A methionine just before the end of the target chain sits at one edge of a largely helical site, where hydrophobic side chains lie alongside polar and acidic ones. The target is a PSMD12/CSN4-like N-terminal domain-containing protein from flowering plants, and the design is a 94-residue minibinder. All structures and binding effects described here are computed rather than measured.

Target: MESAFASASAIGDQRQKIEQYKLILSSVIASNDITQAKKFIDYMLSDDVPLVVSRQLLQTFAQELGRLEPETQKEIAHYTLNQIQPRVVSFEEQVLIIREKLAELYESEQQWSKAAQMLSGIDLDSAMRVIDDTFRLSKCVQIARLYLEDDDAVNAEAFINKASFLVSNSQHEVLNLQVQGMLC

Starting binder: MSAREARRRIERVMRRAARILARGLSPEQAEEIHRSARRLGAGAVPRFPRRSRARRARGDGDDDDADERTLRALLRLGVLILRLIYVQILAASS

In silico complex, binder last:
């Protein structure tokens, strides 16, 4: 794999370089090999790879995580989140996808609290311009539902409160007040 | 509180929320809101209050507060989801 990295790195055209890295990624995903996947992630985050390229490759990798076997997926997803942590602002979209994939996997295993914790780690209050209030609301509801599956009303209530605030700013504020009065 | 009391409260709150949200909707849209409210209420009932019943049998007063907190959270979540369905129905109509 190191010789494949060296060959791709030598390509002068950025578009062709990205495509060559995607071919390497495809091979890594097909292998289901934790060691090769970690090496790929380490290389993408190294000084040898410009941020524009590493974002694209980590985006593709995050989108393809579900093709890995479940235990490999967990190991690699958590490894990737740890390696990104010092530069998380540069990779917010990739972190969002990775956390969503982990949450789906933990939910399928009926690990409700772990699924909720993965989604809670997405910074829904960030200045990220691609996240709108509909997405934020949907995630708050999803997180609250997962915590309630685990009988954790305290944590669920935190996200119910956030969701209620988002709805209160909608065009249906009169209906919101009438419905809230019924809960009392 | 007993599981039967919790179920009746859930069903009552969801039905009332559906009636409020259905005002001004077409008959087909109003039926969808009522159907959704019944489904959401039914989904909440099996989860409440298994753990709370065990704690209540032991006579712990803090368990009664936890039961009420859990029921309140389930009700608020159900109503929030129903409001989202309402918004989706309005967005789909022209």
């Amino acid at each position: 794999m190191e010789s494949a990295f060296a060959s791709a790195s030598a390509i002068g055209d950025q578009r062709q370089k990205i495509e060559q890295y995607k071919l390497i990624l495809s091979s890594v995903i097909a292998s289901n090999d934790i060691t090769q996947a970690k090496k790929f992630i380490d290389y993408m985050l190294s000084d040898d790879v410009p941020l524009v390229v590493s974002r694209q490759l980590l985006q593709t990798f995050a989108q393809e995580l579900g093709r890995l076997e479940p235990e490999t997926q967990k190991e690699i997803a958590h490894y990737t989140l740890n390696q990104i942590q010092p530069r998380v602002v540069s990779f917010e979209e990739q972190v969002l996808i990775i956390r969503e994939k982990l949450a789906e996997l933990y939910e399928s295993e009926q690990q409700w609290s772990k699924a909720a914790q993965m989604l809670s780690g997405i910074d829904l209050d960030s200045a990220m311009r691609v996240i709108d209030d509909t997405f934020r609301l949907s995630k708050c509801v999803q997180i609250a539902r997962l915590y309630l599956e685990d009988d954790d009303a305290v944590n669920a209530e935190a996200f119910i409160n956030k969701a209620s605030f988002l709805v209160s700013n909608s065009q249906h504020e009169v209906l919101n007040l009438q419905v809230q009065g019924m809960l009392c | 509180m007993s599981a039967r009391e919790a179920r009746r409260r859930i069903e009552r709150v969801m039905r009332r929320a559906a009636r409020i949200l259905a005002r001004g909707l077409s008959p087909e849209q109003a039926e969808e809101i009522h159907r959704s409210a019944r489904r959401l209420g039914a989904g909440a009932v099996p989860r409440f209050p298994r753990r709370s019943r065990a704690r209540r049998a032991r006579g712990d007063g803090d368990d009664d507060d936890a039961d009420e907190r859990t029921l309140r959270a389930l009700l608020r979540l159900g109503v929030l989801i129903l409001r989202l369905i309402y918004v989706q129905i309005l967005a789909a109509s022209s």

In the starting model, binder helix 4 runs along the site, while R16 and I20 of helix 1 meet the target's M182. Each variant is compared with the parent sequence, the best design so far. Changes always refer to the binder.

The predicted effect of R69K+L74V on binding is neutral. In helix 4, R69 lies against target A153, V154 and E157, whereas lysine only grazes A153. The smaller V74 still reaches target L148, and binder V87 gains contact with H172. Neither change is kept.

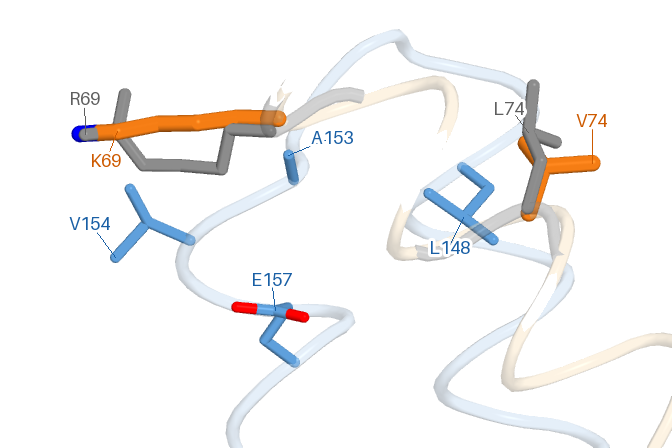
R69K+L74V near target L148, A153, V154 and E157, with old side chains gray, new ones orange and target residues blue, as in all close-ups. Throughout, dashed lines are the polar contacts of just the one model drawn; the discussion ignores those that don't recur across predictions.

Set against the parent sequence, R16L+A73K is predicted to bind far less well. R16 originally rests on target M182 and A73 on L148, but the variant cannot be placed reliably. A long, charged lysine may not fit where alanine did, although the helix 1 change could equally be responsible.

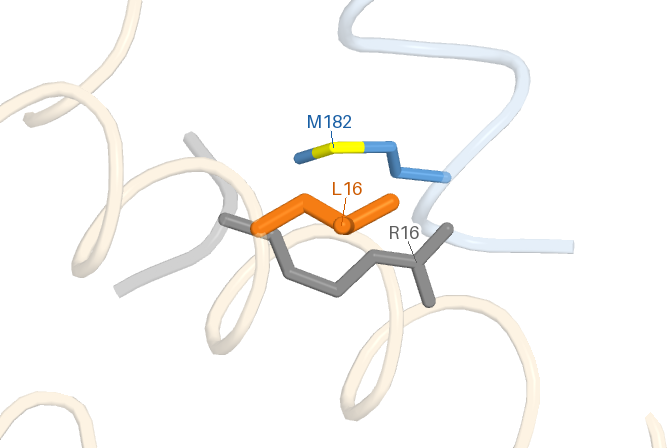
R16L beside target M182, overlaid on the parent's pose.

L80M+R83S probably leaves the binder holding the target much less tightly, according to the model. In the parent, L80 covers target I160 and A163, while R83 lies along V167 and hydrogen-bonds to N176. No dependable complex emerges. Serine would lack arginine's reach, and flexible methionine may fill the leucine site less well.

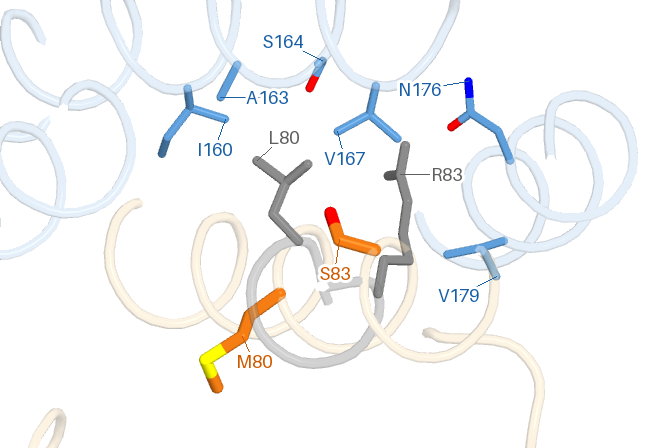
L80M+R83S overlaid on the parent's pose, near target I160, A163, V167 and N176.

The computed effect of R76Y+V79I is strongly detrimental. Y76 retains target I160 and reaches V179, but gives up arginine's L183 contact and hydrogen bond to N161. I79 adds target L175 to its V179 contact, while binder I20 loses M182. The new hydrophobic contacts apparently do not repay these losses.

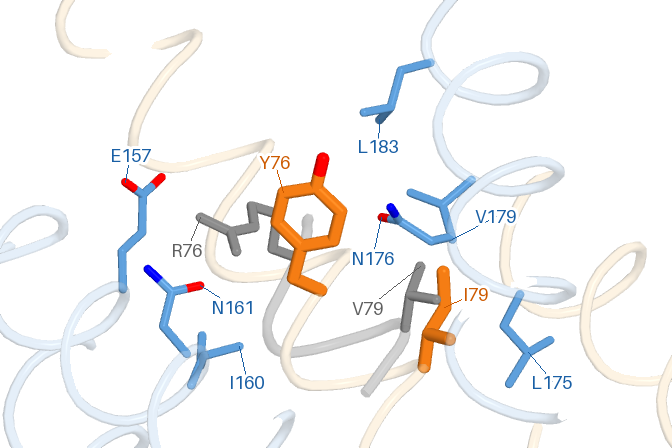
R76Y+V79I among target I160, N161, L175, V179 and L183.

R76G+L77I is also predicted to be far inferior to the parent, and its position on the target is uncertain. Glycine removes the side chain that bonds to target N161 and tends to destabilize helices. Isoleucine, branched near the backbone, may fit poorly where L77 nestles among target V141, A144, R145, L148 and I160.

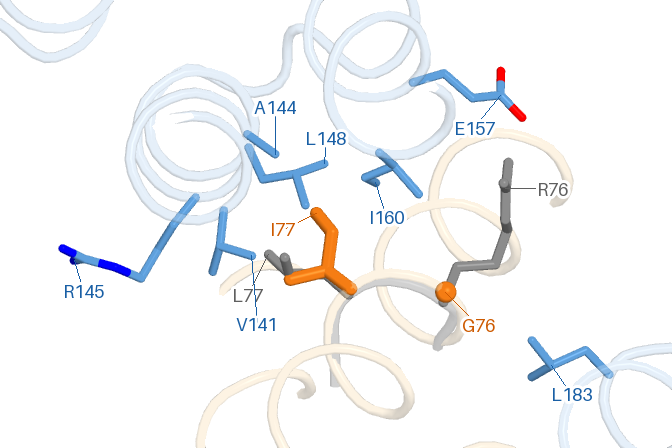
R76G+L77I overlaid on the parent's pose, near target V141, A144, R145, L148 and I160.

With R69K+T70L, the binder is expected to bind about as tightly as before. K69 again only brushes target A153, while L70 contacts D151 and A153, which threonine scarcely reached. Elsewhere, binder A73, R76 and L77 lose target L148, L183 and V141, respectively. Gains and losses may cancel, and the parent stands.

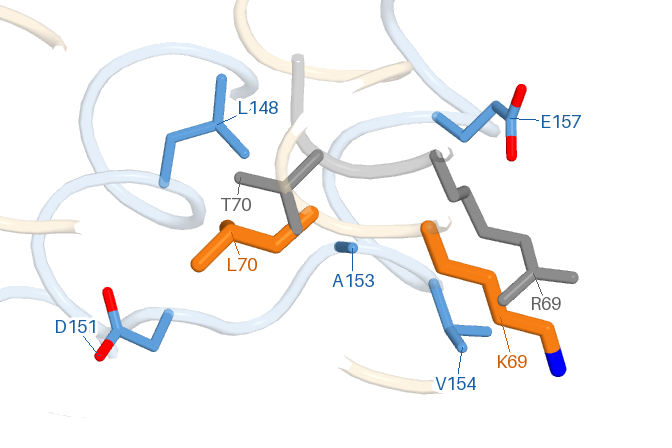
R69K+T70L beside target D151, A153, V154 and E157.

The predicted effect of R23P+S26P is favorable. Both positions lie in the loop after helix 1, and neither makes lasting target contact before or after. However, binder I20 gains target L175, and L84 gains S138. Proline restricts the backbone, so a stiffer loop may help seat the helices. This variant becomes the parent sequence.

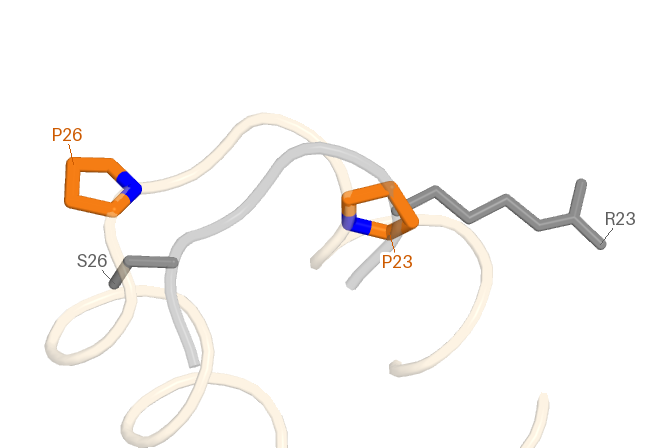
R23P+S26P, with no target residue close enough to be drawn.

Against this new parent, L75R+Y86R has inferior predicted binding. In helix 4, L75 rests on target L183 and Y86 on H172, whereas the arginines only skim L183 and L175, respectively. The binder shifts, and its R55 loses a salt bridge to target D151. Either change could contribute.

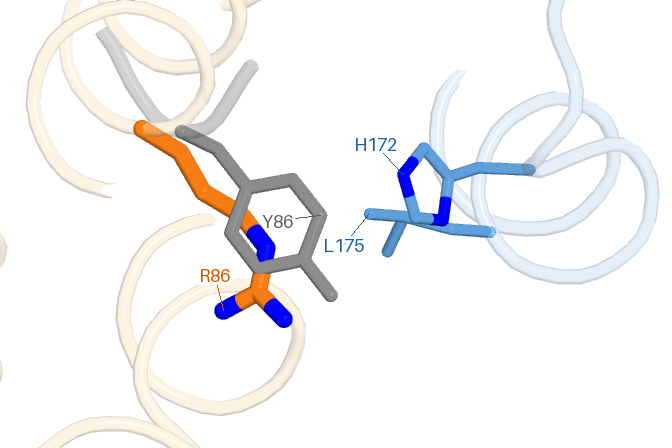
Y86R near target H172 and L175.

L75R+Q88E is likewise expected to loosen binding. R75 loses the contact with target L183, and position 88, late in helix 4, stays clear of the target with either residue. Binder R72 gains a salt bridge to E157, apparently without compensating. L75R is common to both weakened variants, suggesting that L183 prefers a hydrophobic partner.

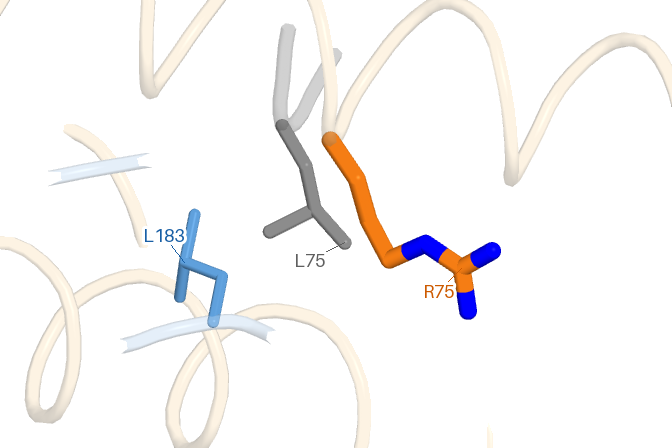
L75R beside target L183.

The modelled effect of L80K+L90H is severely detrimental, with no reliable placement of the binder. L90 has no stable target contact in the parent. The likelier cause is therefore lysine at 80, which would put a charge against nonpolar target I160 and A163.

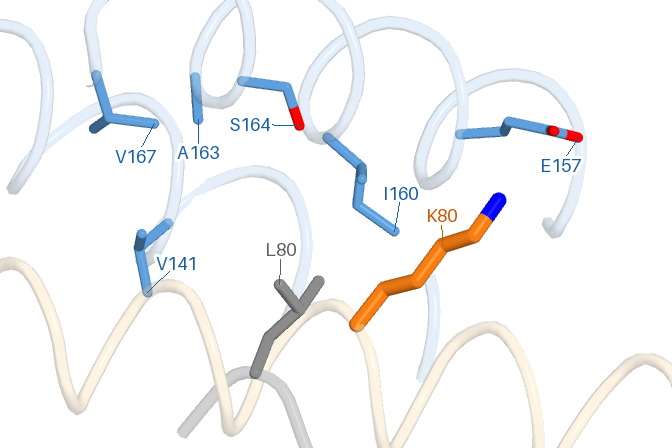
L80K near target I160, A163 and S164.

Compared with the parent, Y86R+V87I is predicted to be far superior. Position 86 moves from target H172 to L175, against which arginine can lay its aliphatic stem. I87 reaches Q171, where valine had no steady partner. Binder I20, R76 and V79 lose target L175, L183 and V179, respectively, so the contacts do not readily explain the size of the gain. Y86R also appeared in a weaker variant, indicating that its partner change matters. Both changes join the parent sequence.

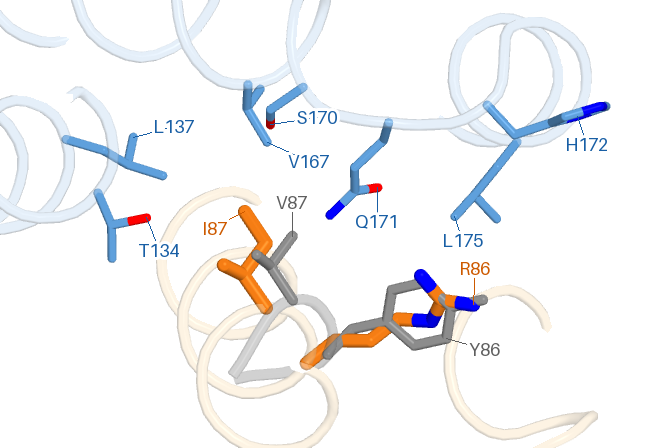
Y86R+V87I near target Q171, H172 and L175.

V13I+I81R probably leaves predicted binding about as tight as the parent's. In helix 1, I13 only grazes target M182 and L183, whereas valine sat against M182. R81 leaves V141 for L148, hydrogen-bonding to its backbone and forming a salt bridge with D151. The binder shifts, gaining an R47 salt bridge to target D151 but losing contacts including that of R76 with I160. The rearrangement brings no clear advantage and is not kept.

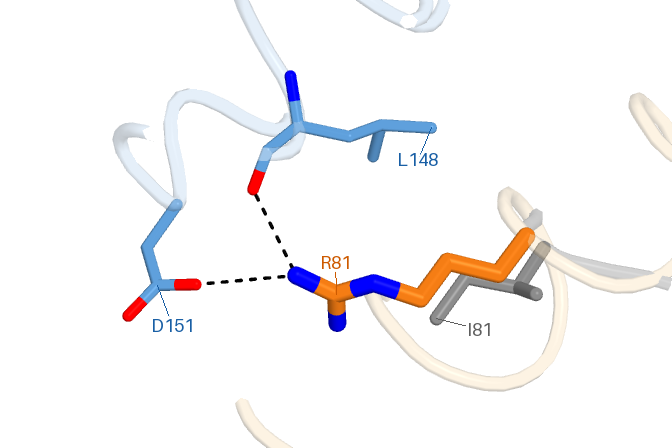
I81R near target L148 and D151, with the old binder overlaid on the new pose.

The predicted effect of R76A+I81Y is detrimental. Alanine forfeits arginine's hydrogen bonds to target N161 and S164 and hardly reaches I160 or L183. Y81 keeps V141 and adds a hydrogen bond to R145, and the binder shifts. As with the earlier replacements at 76, losing arginine is a plausible cause.

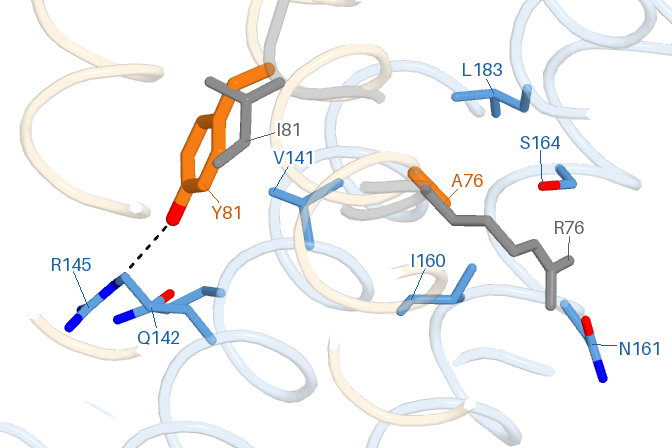
R76A+I81Y near target V141, R145, I160, N161 and S164.

T70H+R83W is essentially indistinguishable from the parent in computed binding. H70 contacts target L148, D151 and A153 and hydrogen-bonds to D151. W83 keeps V167 and V179 and adds L175, but loses the bond to N176. Binder R76 regains L183 as L77 loses A144. A large aromatic thus seems tolerable at 83, at least alongside H70. The parent is retained.

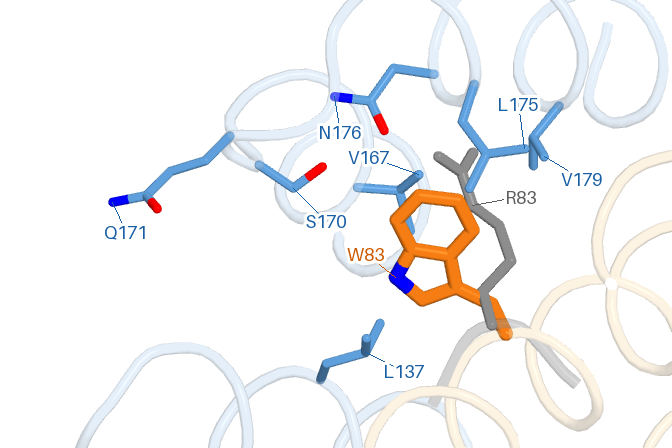
R83W among target V167, L175, N176 and V179.

A17E+R51Y is expected to make the binder bind less tightly. A17 sits against target M182, but glutamate loses that contact. Y51 in helix 3 newly reaches D151, and binder R69 settles against E157. As the binder shifts, R16 and I20 also leave M182, and I20 leaves Q178. A charge beside the methionine may push helix 1 away.

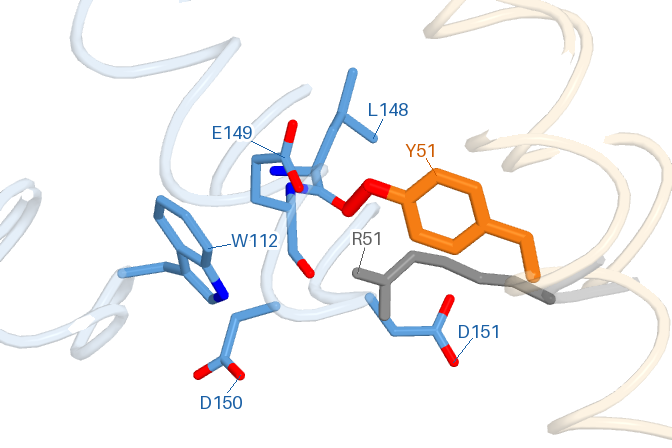
R51Y near target E149, D150 and D151.

The predicted effect of R51Q+I81P is strongly detrimental, and no trustworthy complex is obtained. R51 has no persistent target contact, whereas I81 rests on V141. Proline lacks the backbone hydrogen that a helix needs, so disruption of helix 4 is the likelier explanation.

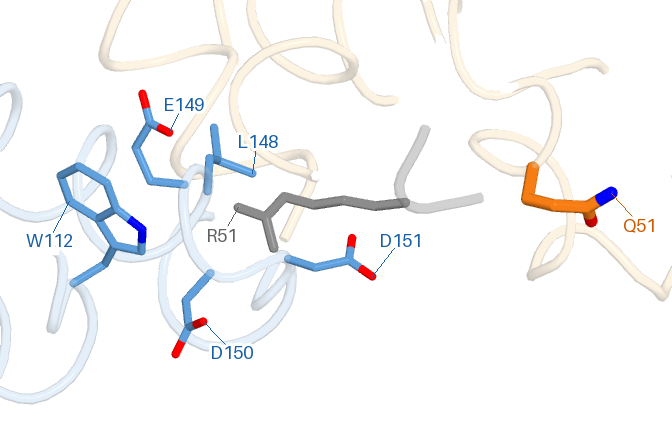
R51Q overlaid on the parent's pose, near target E149, D150 and D151.

The best design overall carries R23P+S26P+Y86R+V87I. It has a confidently modelled interface and is predicted to bind far better than the starting binder.

Final binder: MSAREARRRIERVMRRAARILAPGLPPEQAEEIHRSARRLGAGAVPRFPRRSRARRARGDGDDDDADERTLRALLRLGVLILRLIRIQILAASS

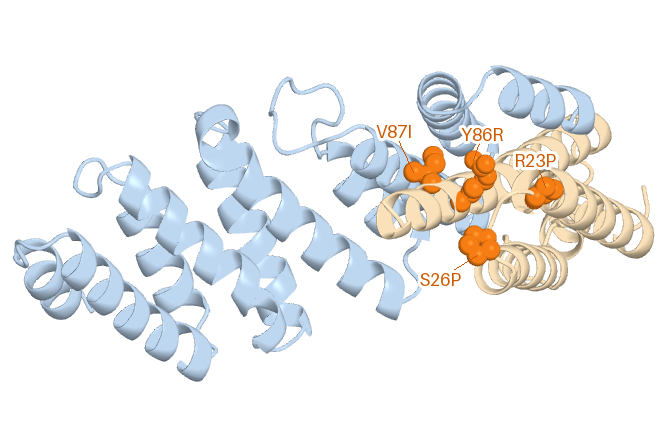
The final complex, with the target pale blue, the binder pale orange and side chains that differ from the start shown as orange spheres.

Because changes came in pairs, preferences at single positions remain inferences. The predictions favor an unbroken helix 4 with leucines at 77 and 80 against the target's hydrophobic surface around V141, L148, I160 and A163. They favor arginine at 76 to bond with target N161 and S164, a large side chain at 83 beside V167, and leucine over arginine at 75. R86 and I87 together extend the interface to target L175 and Q171. On helix 1, small A17 and nonpolar V13 and I20 suit target M182, and prolines are favored in the following loop. Positions 69, 70 and 74 appear more tolerant. The changes to avoid are charges at 17, 73, 75 or 80, loss of R76, serine at 83, and glycine or proline within helix 4.